The site on this target, a CdiI immunity protein domain-containing protein from Pelomonas sp. Root1217, posed a problem of mixed chemistry. Its largely helical surface set aliphatic side chains beside lysine, arginine and glutamate, so a binder had to cover nonpolar groups while leaving charges paired or solvated.

Target sequence: MKPESSYLASLGELATLKSTIGGWYHQDAYLDFETDDDIWRSIVEGRDGDEMRRLTAQIVDLLLREDHEVLGLWNTHAHSHRLDDANEAREFFGAMLKFFKGAAK

Starting binder, a 118-residue nanobody (VHH): QVQLVETGGGLVQAGGSLRLSCATSGFISRLSDMGWYRQAPGKERELVASINFLGKINYADSVKGRFTISRDNAKNTISLEMNSLKPDDTAVYYCNIDDLASFDDGNWGQGTQVTVSS

All structures and outcomes were computed predictions, with no experimental check. Numbering ran sequentially along each chain, not by an antibody scheme.

In the starting model, Arg30, Leu31 and Phe53 of the binder's CDR1 and CDR2 loops covered target Leu63 and Leu64. CDR2 also reached target Arg90, Glu91 and Gly94, while CDR3 met residues including target Val60, Lys98 and Lys101. A script chose the binder mutations, and each variant was compared with the baseline, the best design up to that point.

## Variant 1: Leu54Met/Leu100Val

The Leu54Met/Leu100Val variant was predicted to bind far less tightly than the baseline. Binder Leu54 had rested against target Arg90 and Glu91, and binder Leu100 against target Lys98. The variant could not be placed reliably on the target, leaving the cause unresolved, and it was discarded.

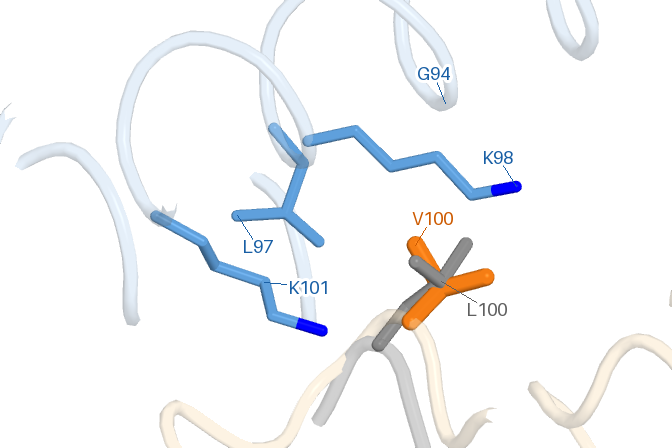
Binder Leu100Val with target Gly94, Leu97, Lys98 and Lys101, showing the old side chain in gray, the new in orange and target residues in blue. Dashes in these pictures mark polar contacts in a single prediction; the text goes by what most predictions agree on, which may be fewer bonds.

## Variant 2: Ser102Lys

Ser102Lys seemed to leave predicted complex formation essentially unaffected and was not kept. Both residues hydrogen-bonded to target Lys101 through the CDR3 backbone, which probably explained why the side chain mattered little.

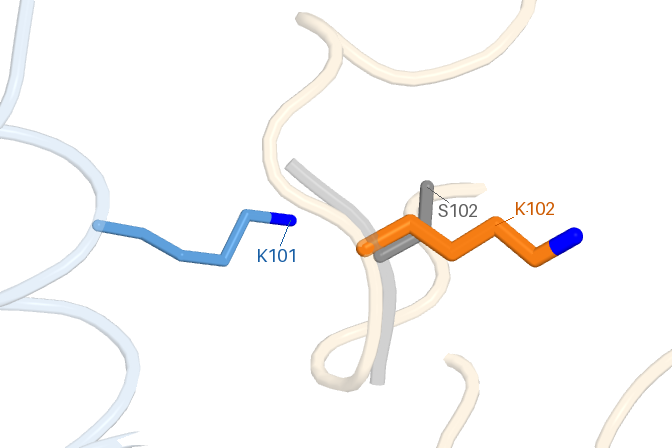
Binder Ser102Lys with target Lys101.

## Variant 3: Leu31Arg/Phe53Tyr

Leu31Arg/Phe53Tyr was expected to lower affinity sharply and was rejected. Binder Leu31 had covered target Leu63 and Leu64, and binder Phe53 had lain against target Leu63 and Gly94. No dependable bound arrangement emerged. Both mutations brought polar groups to a nonpolar surface, a plausible cost, but their effects were not separated.

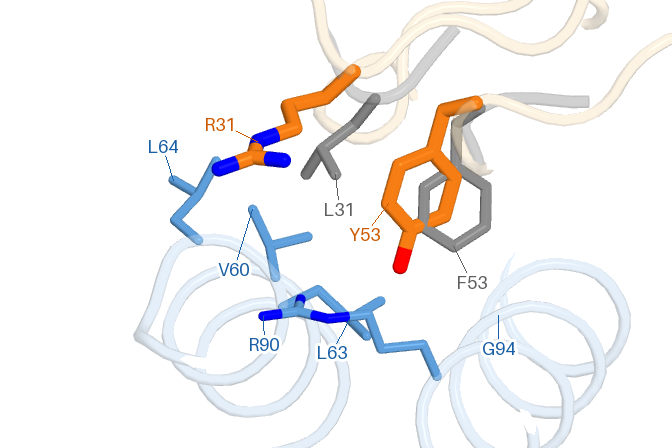
Binder Leu31Arg/Phe53Tyr with target Val60, Leu63, Leu64, Arg90 and Gly94.

## Variant 4: Leu54Val

In the modelled complex, Leu54Val bound more favorably and became the baseline. Valine kept the leucine's contacts with target Arg90 and Glu91 and added target Asn87. Binder Asn52 gained a hydrogen bond to target Glu91, and binder Phe53 and Leu100 gained packing against target Arg90 and Gly94, respectively.

The shorter, branched side chain may have let CDR2 settle closer to the helix. This apparently outweighed losing the salt bridge from binder Asp98 to target Lys101 and the contact of binder Phe103 with target Thr56.

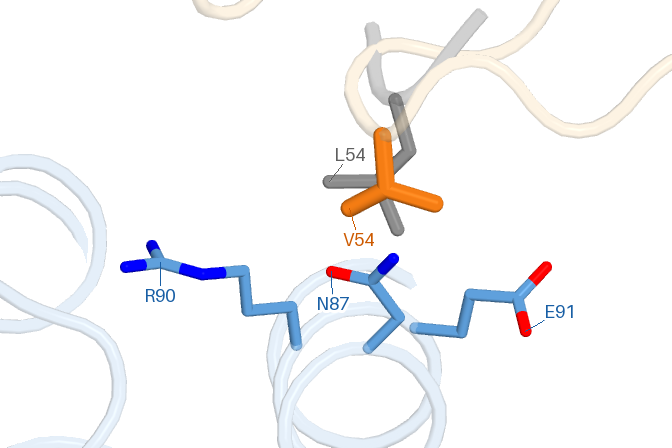
Binder Leu54Val with target Asn87, Arg90 and Glu91.

## Variant 5: Phe103Tyr

For Phe103Tyr, the computed change in binding was negligible, and phenylalanine stayed. Either ring lay against target Lys101, and tyrosine added a hydrogen bond to target Thr56. That bond may merely have replaced comparable ones to water.

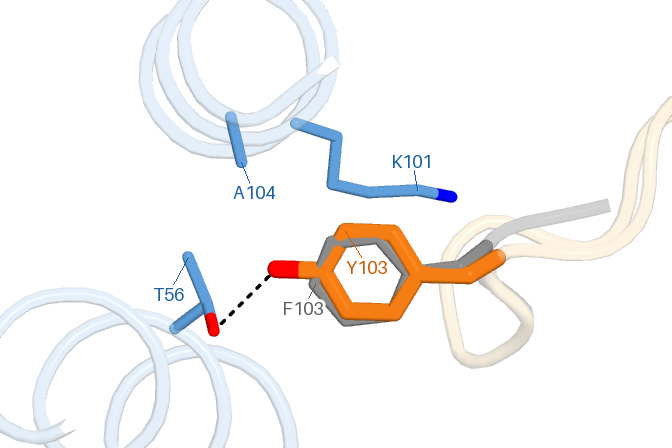
Binder Phe103Tyr with target Thr56, Lys101 and Ala104.

## Variant 6: Arg30Pro

The Arg30Pro variant was predicted to bind about as tightly as the baseline and was not adopted. Arginine had leaned on target Leu64 and hydrogen-bonded to its backbone, whereas proline only grazed it. The arginine's contacts therefore appeared to contribute little overall.

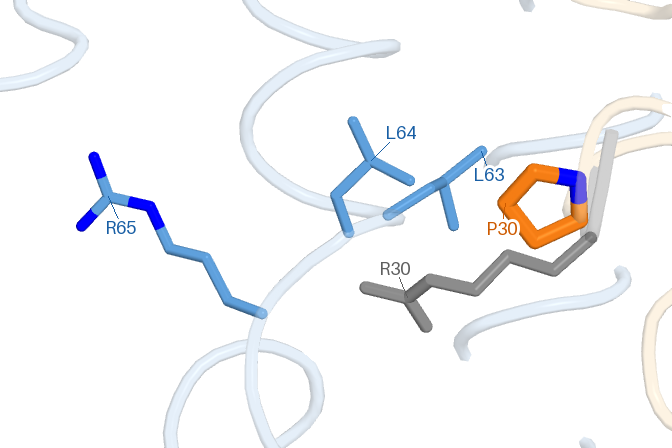
Binder Arg30Pro with target Leu63, Leu64 and Arg65.

## Variant 7: Val54Ala

Val54Ala seemed to strongly disfavor complex formation in the model, so valine was retained. Alanine scarcely reached target Asn87, Arg90 and Glu91, against which valine had fitted. Together with Leu54Val, this suggested a preferred size, compact yet large enough to fill the space.

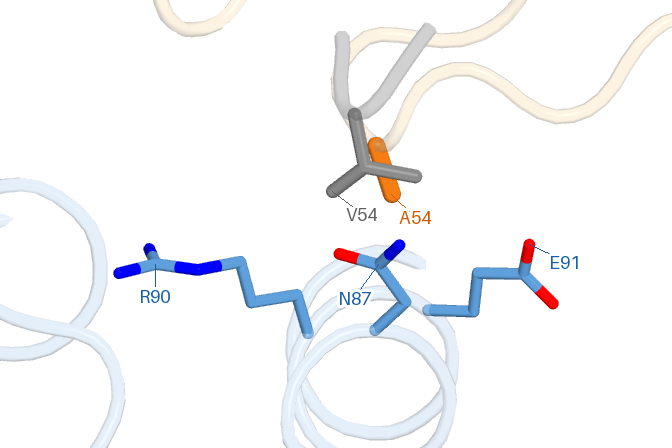
Binder Val54Ala with target Asn87, Arg90 and Glu91.

## Variant 8: Lys56Arg/Phe103Pro

Lys56Arg/Phe103Pro was expected to raise affinity, and both mutations joined Leu54Val in the baseline. Binder Lys56, initially salt-bridged to target Glu91, had by this stage made only marginal contact. Arginine lay against that glutamate and formed a salt bridge, a pairing suited to its long reach and flat guanidinium group.

Proline largely gave up the phenylalanine's contact with target Lys101. That lysine regained its salt bridge with binder Asp98 but lost a backbone hydrogen bond with binder Leu100. Neither mutation was tested alone, so the gain belonged to the pair.

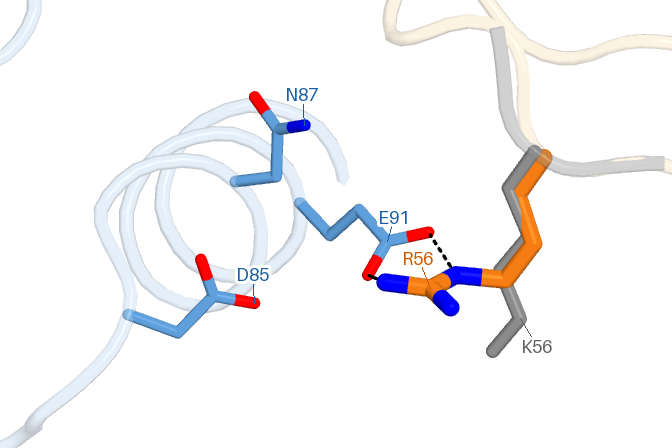
Binder Lys56Arg with target Asp85, Asn87 and Glu91.

## Variant 9: Arg30Ile/Ile57Leu

As modelled, Arg30Ile/Ile57Leu bound about as favorably as the baseline and was set aside. Isoleucine preserved the arginine's packing against target Leu64 without its hydrogen bond, and binder Asp105 gained contact with target Lys105. Binder position 57 had no persistent target contact before or after.

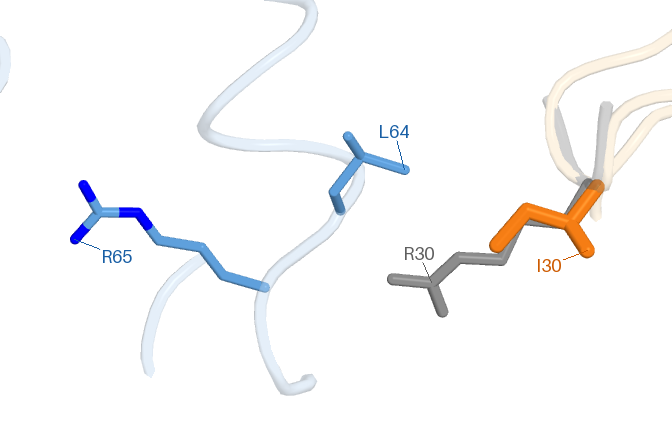
Binder Arg30Ile with target Leu64 and Arg65.

## Variant 10: Leu31Gly/Pro103Gln

Leu31Gly/Pro103Gln gave a large computed decrease in binding and was discarded. The variant had no well-defined position on the target. Binder Pro103 had only brushed target Lys101, so removing the leucine that covered target Leu63 and Leu64 seemed the likelier cause, although it was not isolated.

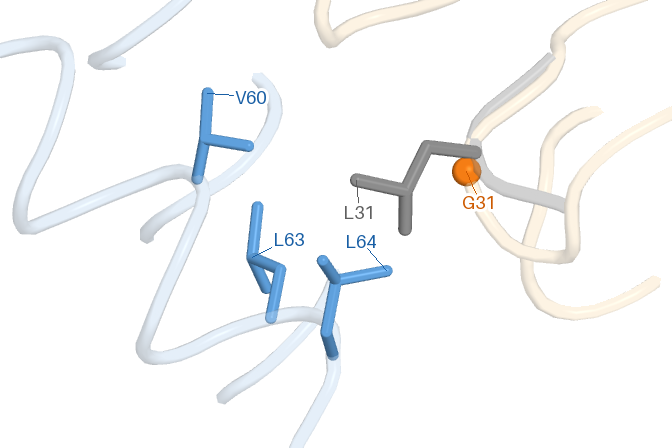
Binder Leu31Gly with target Val60, Leu63 and Leu64.

## Variant 11: Asn52Ser/Ala101Asp

The Asn52Ser/Ala101Asp variant was predicted to bind much less tightly and was rejected. Serine kept the hydrogen bond to target Glu91, and aspartate, like alanine, sat against target Val60, but binder Leu100 lost contact with target Gly94. Pressing a carboxylate against valine may have cost hydration without compensation, though serine could also have contributed.

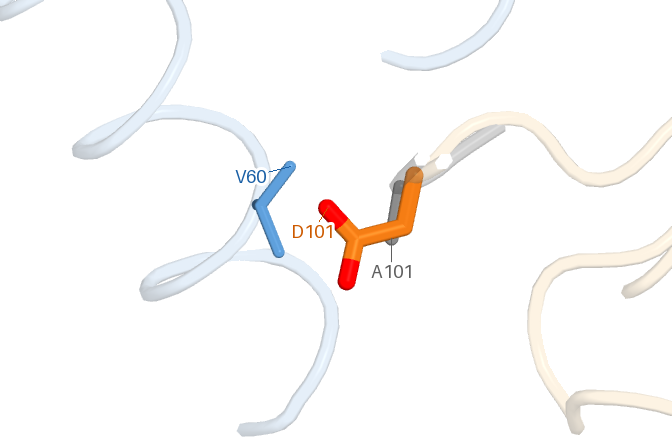
Binder Ala101Asp with target Val60.

## Variant 12: Ile57Leu

Ile57Leu alone appeared to leave modelled complex formation about the same, and the baseline stood. Neither isomer engaged the target consistently, in keeping with the neutral result for Arg30Ile/Ile57Leu.

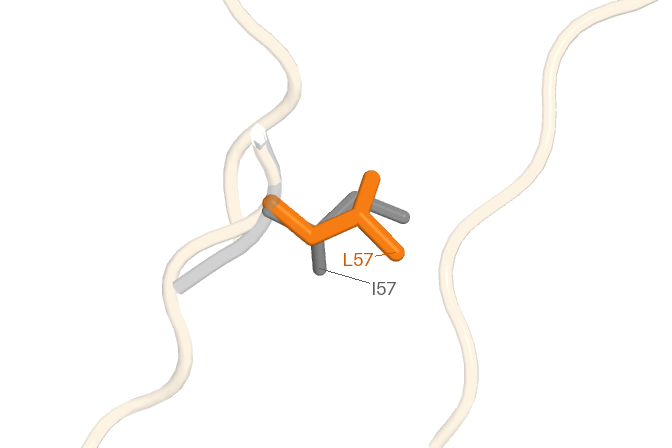
Binder Ile57Leu, with no target residue close enough to draw.

## Variant 13: Asn58Ser

Asn58Ser was expected to leave affinity roughly intact and was not carried forward. Neither residue at this CDR2 position made lasting contact with the target, so shortening the side chain presumably removed nothing from the interface.

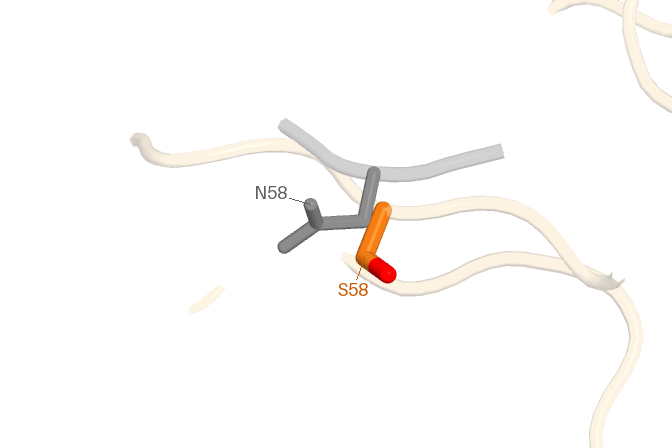
Binder Asn58Ser, with no target residue near enough to show.

## Variant 14: Met34Val

In the computed complex, Met34Val bound about as favorably as the baseline, which was retained. Although it belonged to CDR1, this position formed no stable target contact as either methionine or valine.

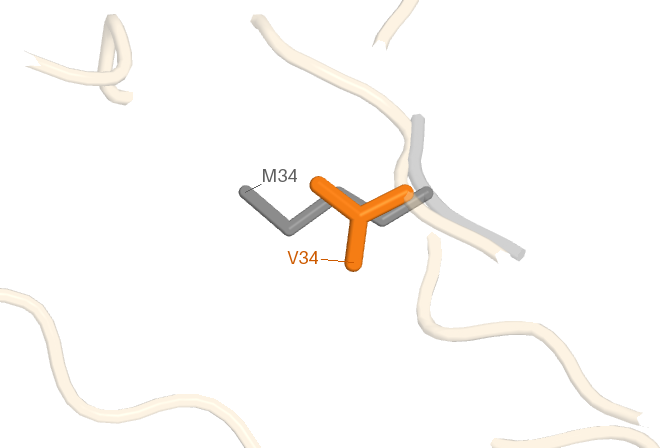
Binder Met34Val, with no target residue within drawing range.

## Variant 15: Phe53Tyr

For Phe53Tyr alone, the predicted change was a large decrease in binding, and phenylalanine was kept. Its ring had contacted target Leu63, Arg90 and Gly94. Tyrosine held on to target Arg90 and hydrogen-bonded to its backbone, but lost the other contacts. Binder Leu100 also parted from target Gly94, while binder Pro103 gained a backbone hydrogen bond to target Lys105.

Glycine leaves a shallow hollow on a helix that can seat an aromatic ring, and the added hydroxyl probably spoiled that fit. This mutation could have sufficed to explain the Leu31Arg/Phe53Tyr result.

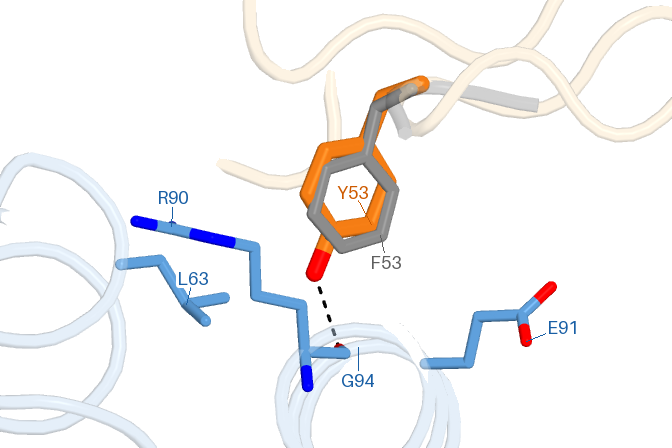
Binder Phe53Tyr with target Leu63, Arg90, Glu91 and Gly94.

## Variant 16: Arg30Phe/Asp98Leu

The Arg30Phe/Asp98Leu variant was predicted to bind less tightly and was dropped. Phenylalanine lost the arginine's contacts with target Leu64, and leucine exchanged the salt bridge to target Lys101 for packing against target Lys98. Binder Leu100 no longer met target Gly94. Since binder position 30 had tolerated other replacements, the missing charge pair was the more plausible, though unproven, cause.

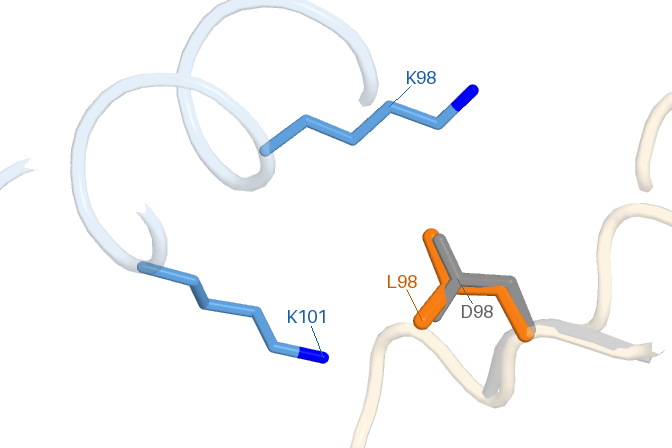
Binder Asp98Leu with target Lys98 and Lys101.

## Variant 17: Asp99Ser/Ala101Val

Asp99Ser/Ala101Val seemed to disfavor complex formation in the prediction and was not kept. Serine maintained the backbone hydrogen bond to target Lys101, and valine still met target Val60. These unchanged contacts did not explain the decline.

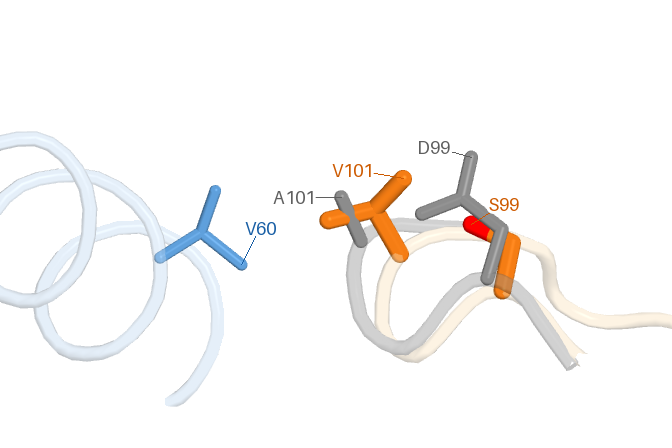
Binder Asp99Ser/Ala101Val with target Val60.

## Variant 18: Val54Pro/Pro103Val

Val54Pro/Pro103Val was expected to lower affinity and was rejected. Binder position 54 still fitted against target Asn87, Arg90 and Glu91, and binder position 103 still only skimmed target Lys101. The contacts offered no explanation, although adding or removing proline could have altered either loop's conformational preferences.

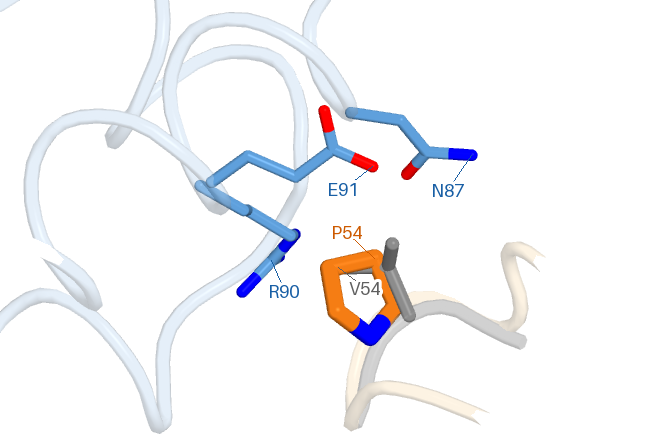
Binder Val54Pro with target Asn87, Arg90 and Glu91.

## Variant 19: Asp98Glu

In the model, Asp98Glu bound about as favorably as the baseline, and aspartate remained. Both acids formed the salt bridge with target Lys101, suggesting that charge mattered more here than side-chain length.

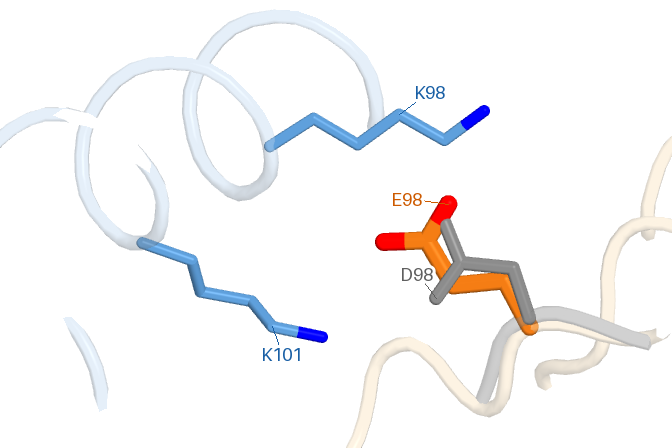
Binder Asp98Glu with target Lys98 and Lys101.

## Final design and target preferences

The best design carried Leu54Val/Lys56Arg/Phe103Pro. It was predicted to bind far better than the starting nanobody, with moderate confidence in the modelled interface.

Final sequence: QVQLVETGGGLVQAGGSLRLSCATSGFISRLSDMGWYRQAPGKERELVASINFVGRINYADSVKGRFTISRDNAKNTISLEMNSLKPDDTAVYYCNIDDLASPDDGNWGQGTQVTVSS

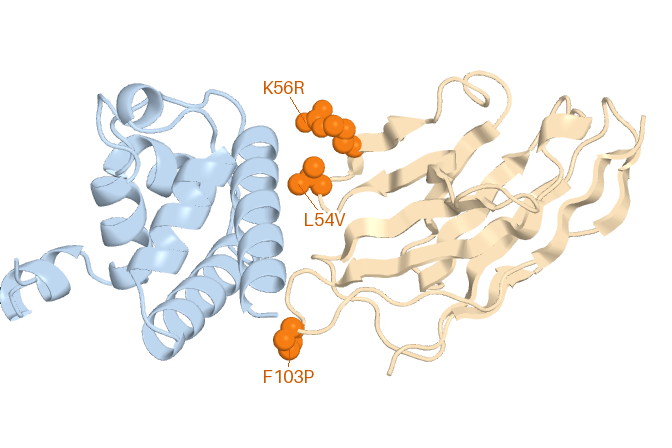
The final complex, with the target in pale blue, the binder in pale orange and the Leu54Val/Lys56Arg/Phe103Pro side chains as orange spheres.

The predictions favored closely fitted nonpolar contacts. The clearest evidence supported phenylalanine at binder position 53, over target Leu63, Arg90 and Gly94, and valine at position 54, against target Asn87, Arg90 and Glu91. Paired mutations gave weaker support for keeping binder Leu31 on target Leu63 and Leu64, binder Leu100 on target Gly94 and Lys98, and the small, uncharged binder Ala101 on target Val60.

Around these contacts, the favored design matched the target's charges. Binder Arg56 and Asn52 engaged target Glu91, an acid at binder position 98 paired with target Lys101, and binder Asp33, which was never varied, paired with target Lys98. The backbone of binder residues 99, 102 and 104 also held target Lys101. The changes tried at binder positions 34, 57, 58 and 102 offered little, as did proline or isoleucine at 30.

The predictions argued most directly against tyrosine at binder position 53 and alanine at 54. Less certainly, they disfavored placing charge against the target's aliphatic patch, stripping its nonpolar cover, or removing the acid at binder position 98.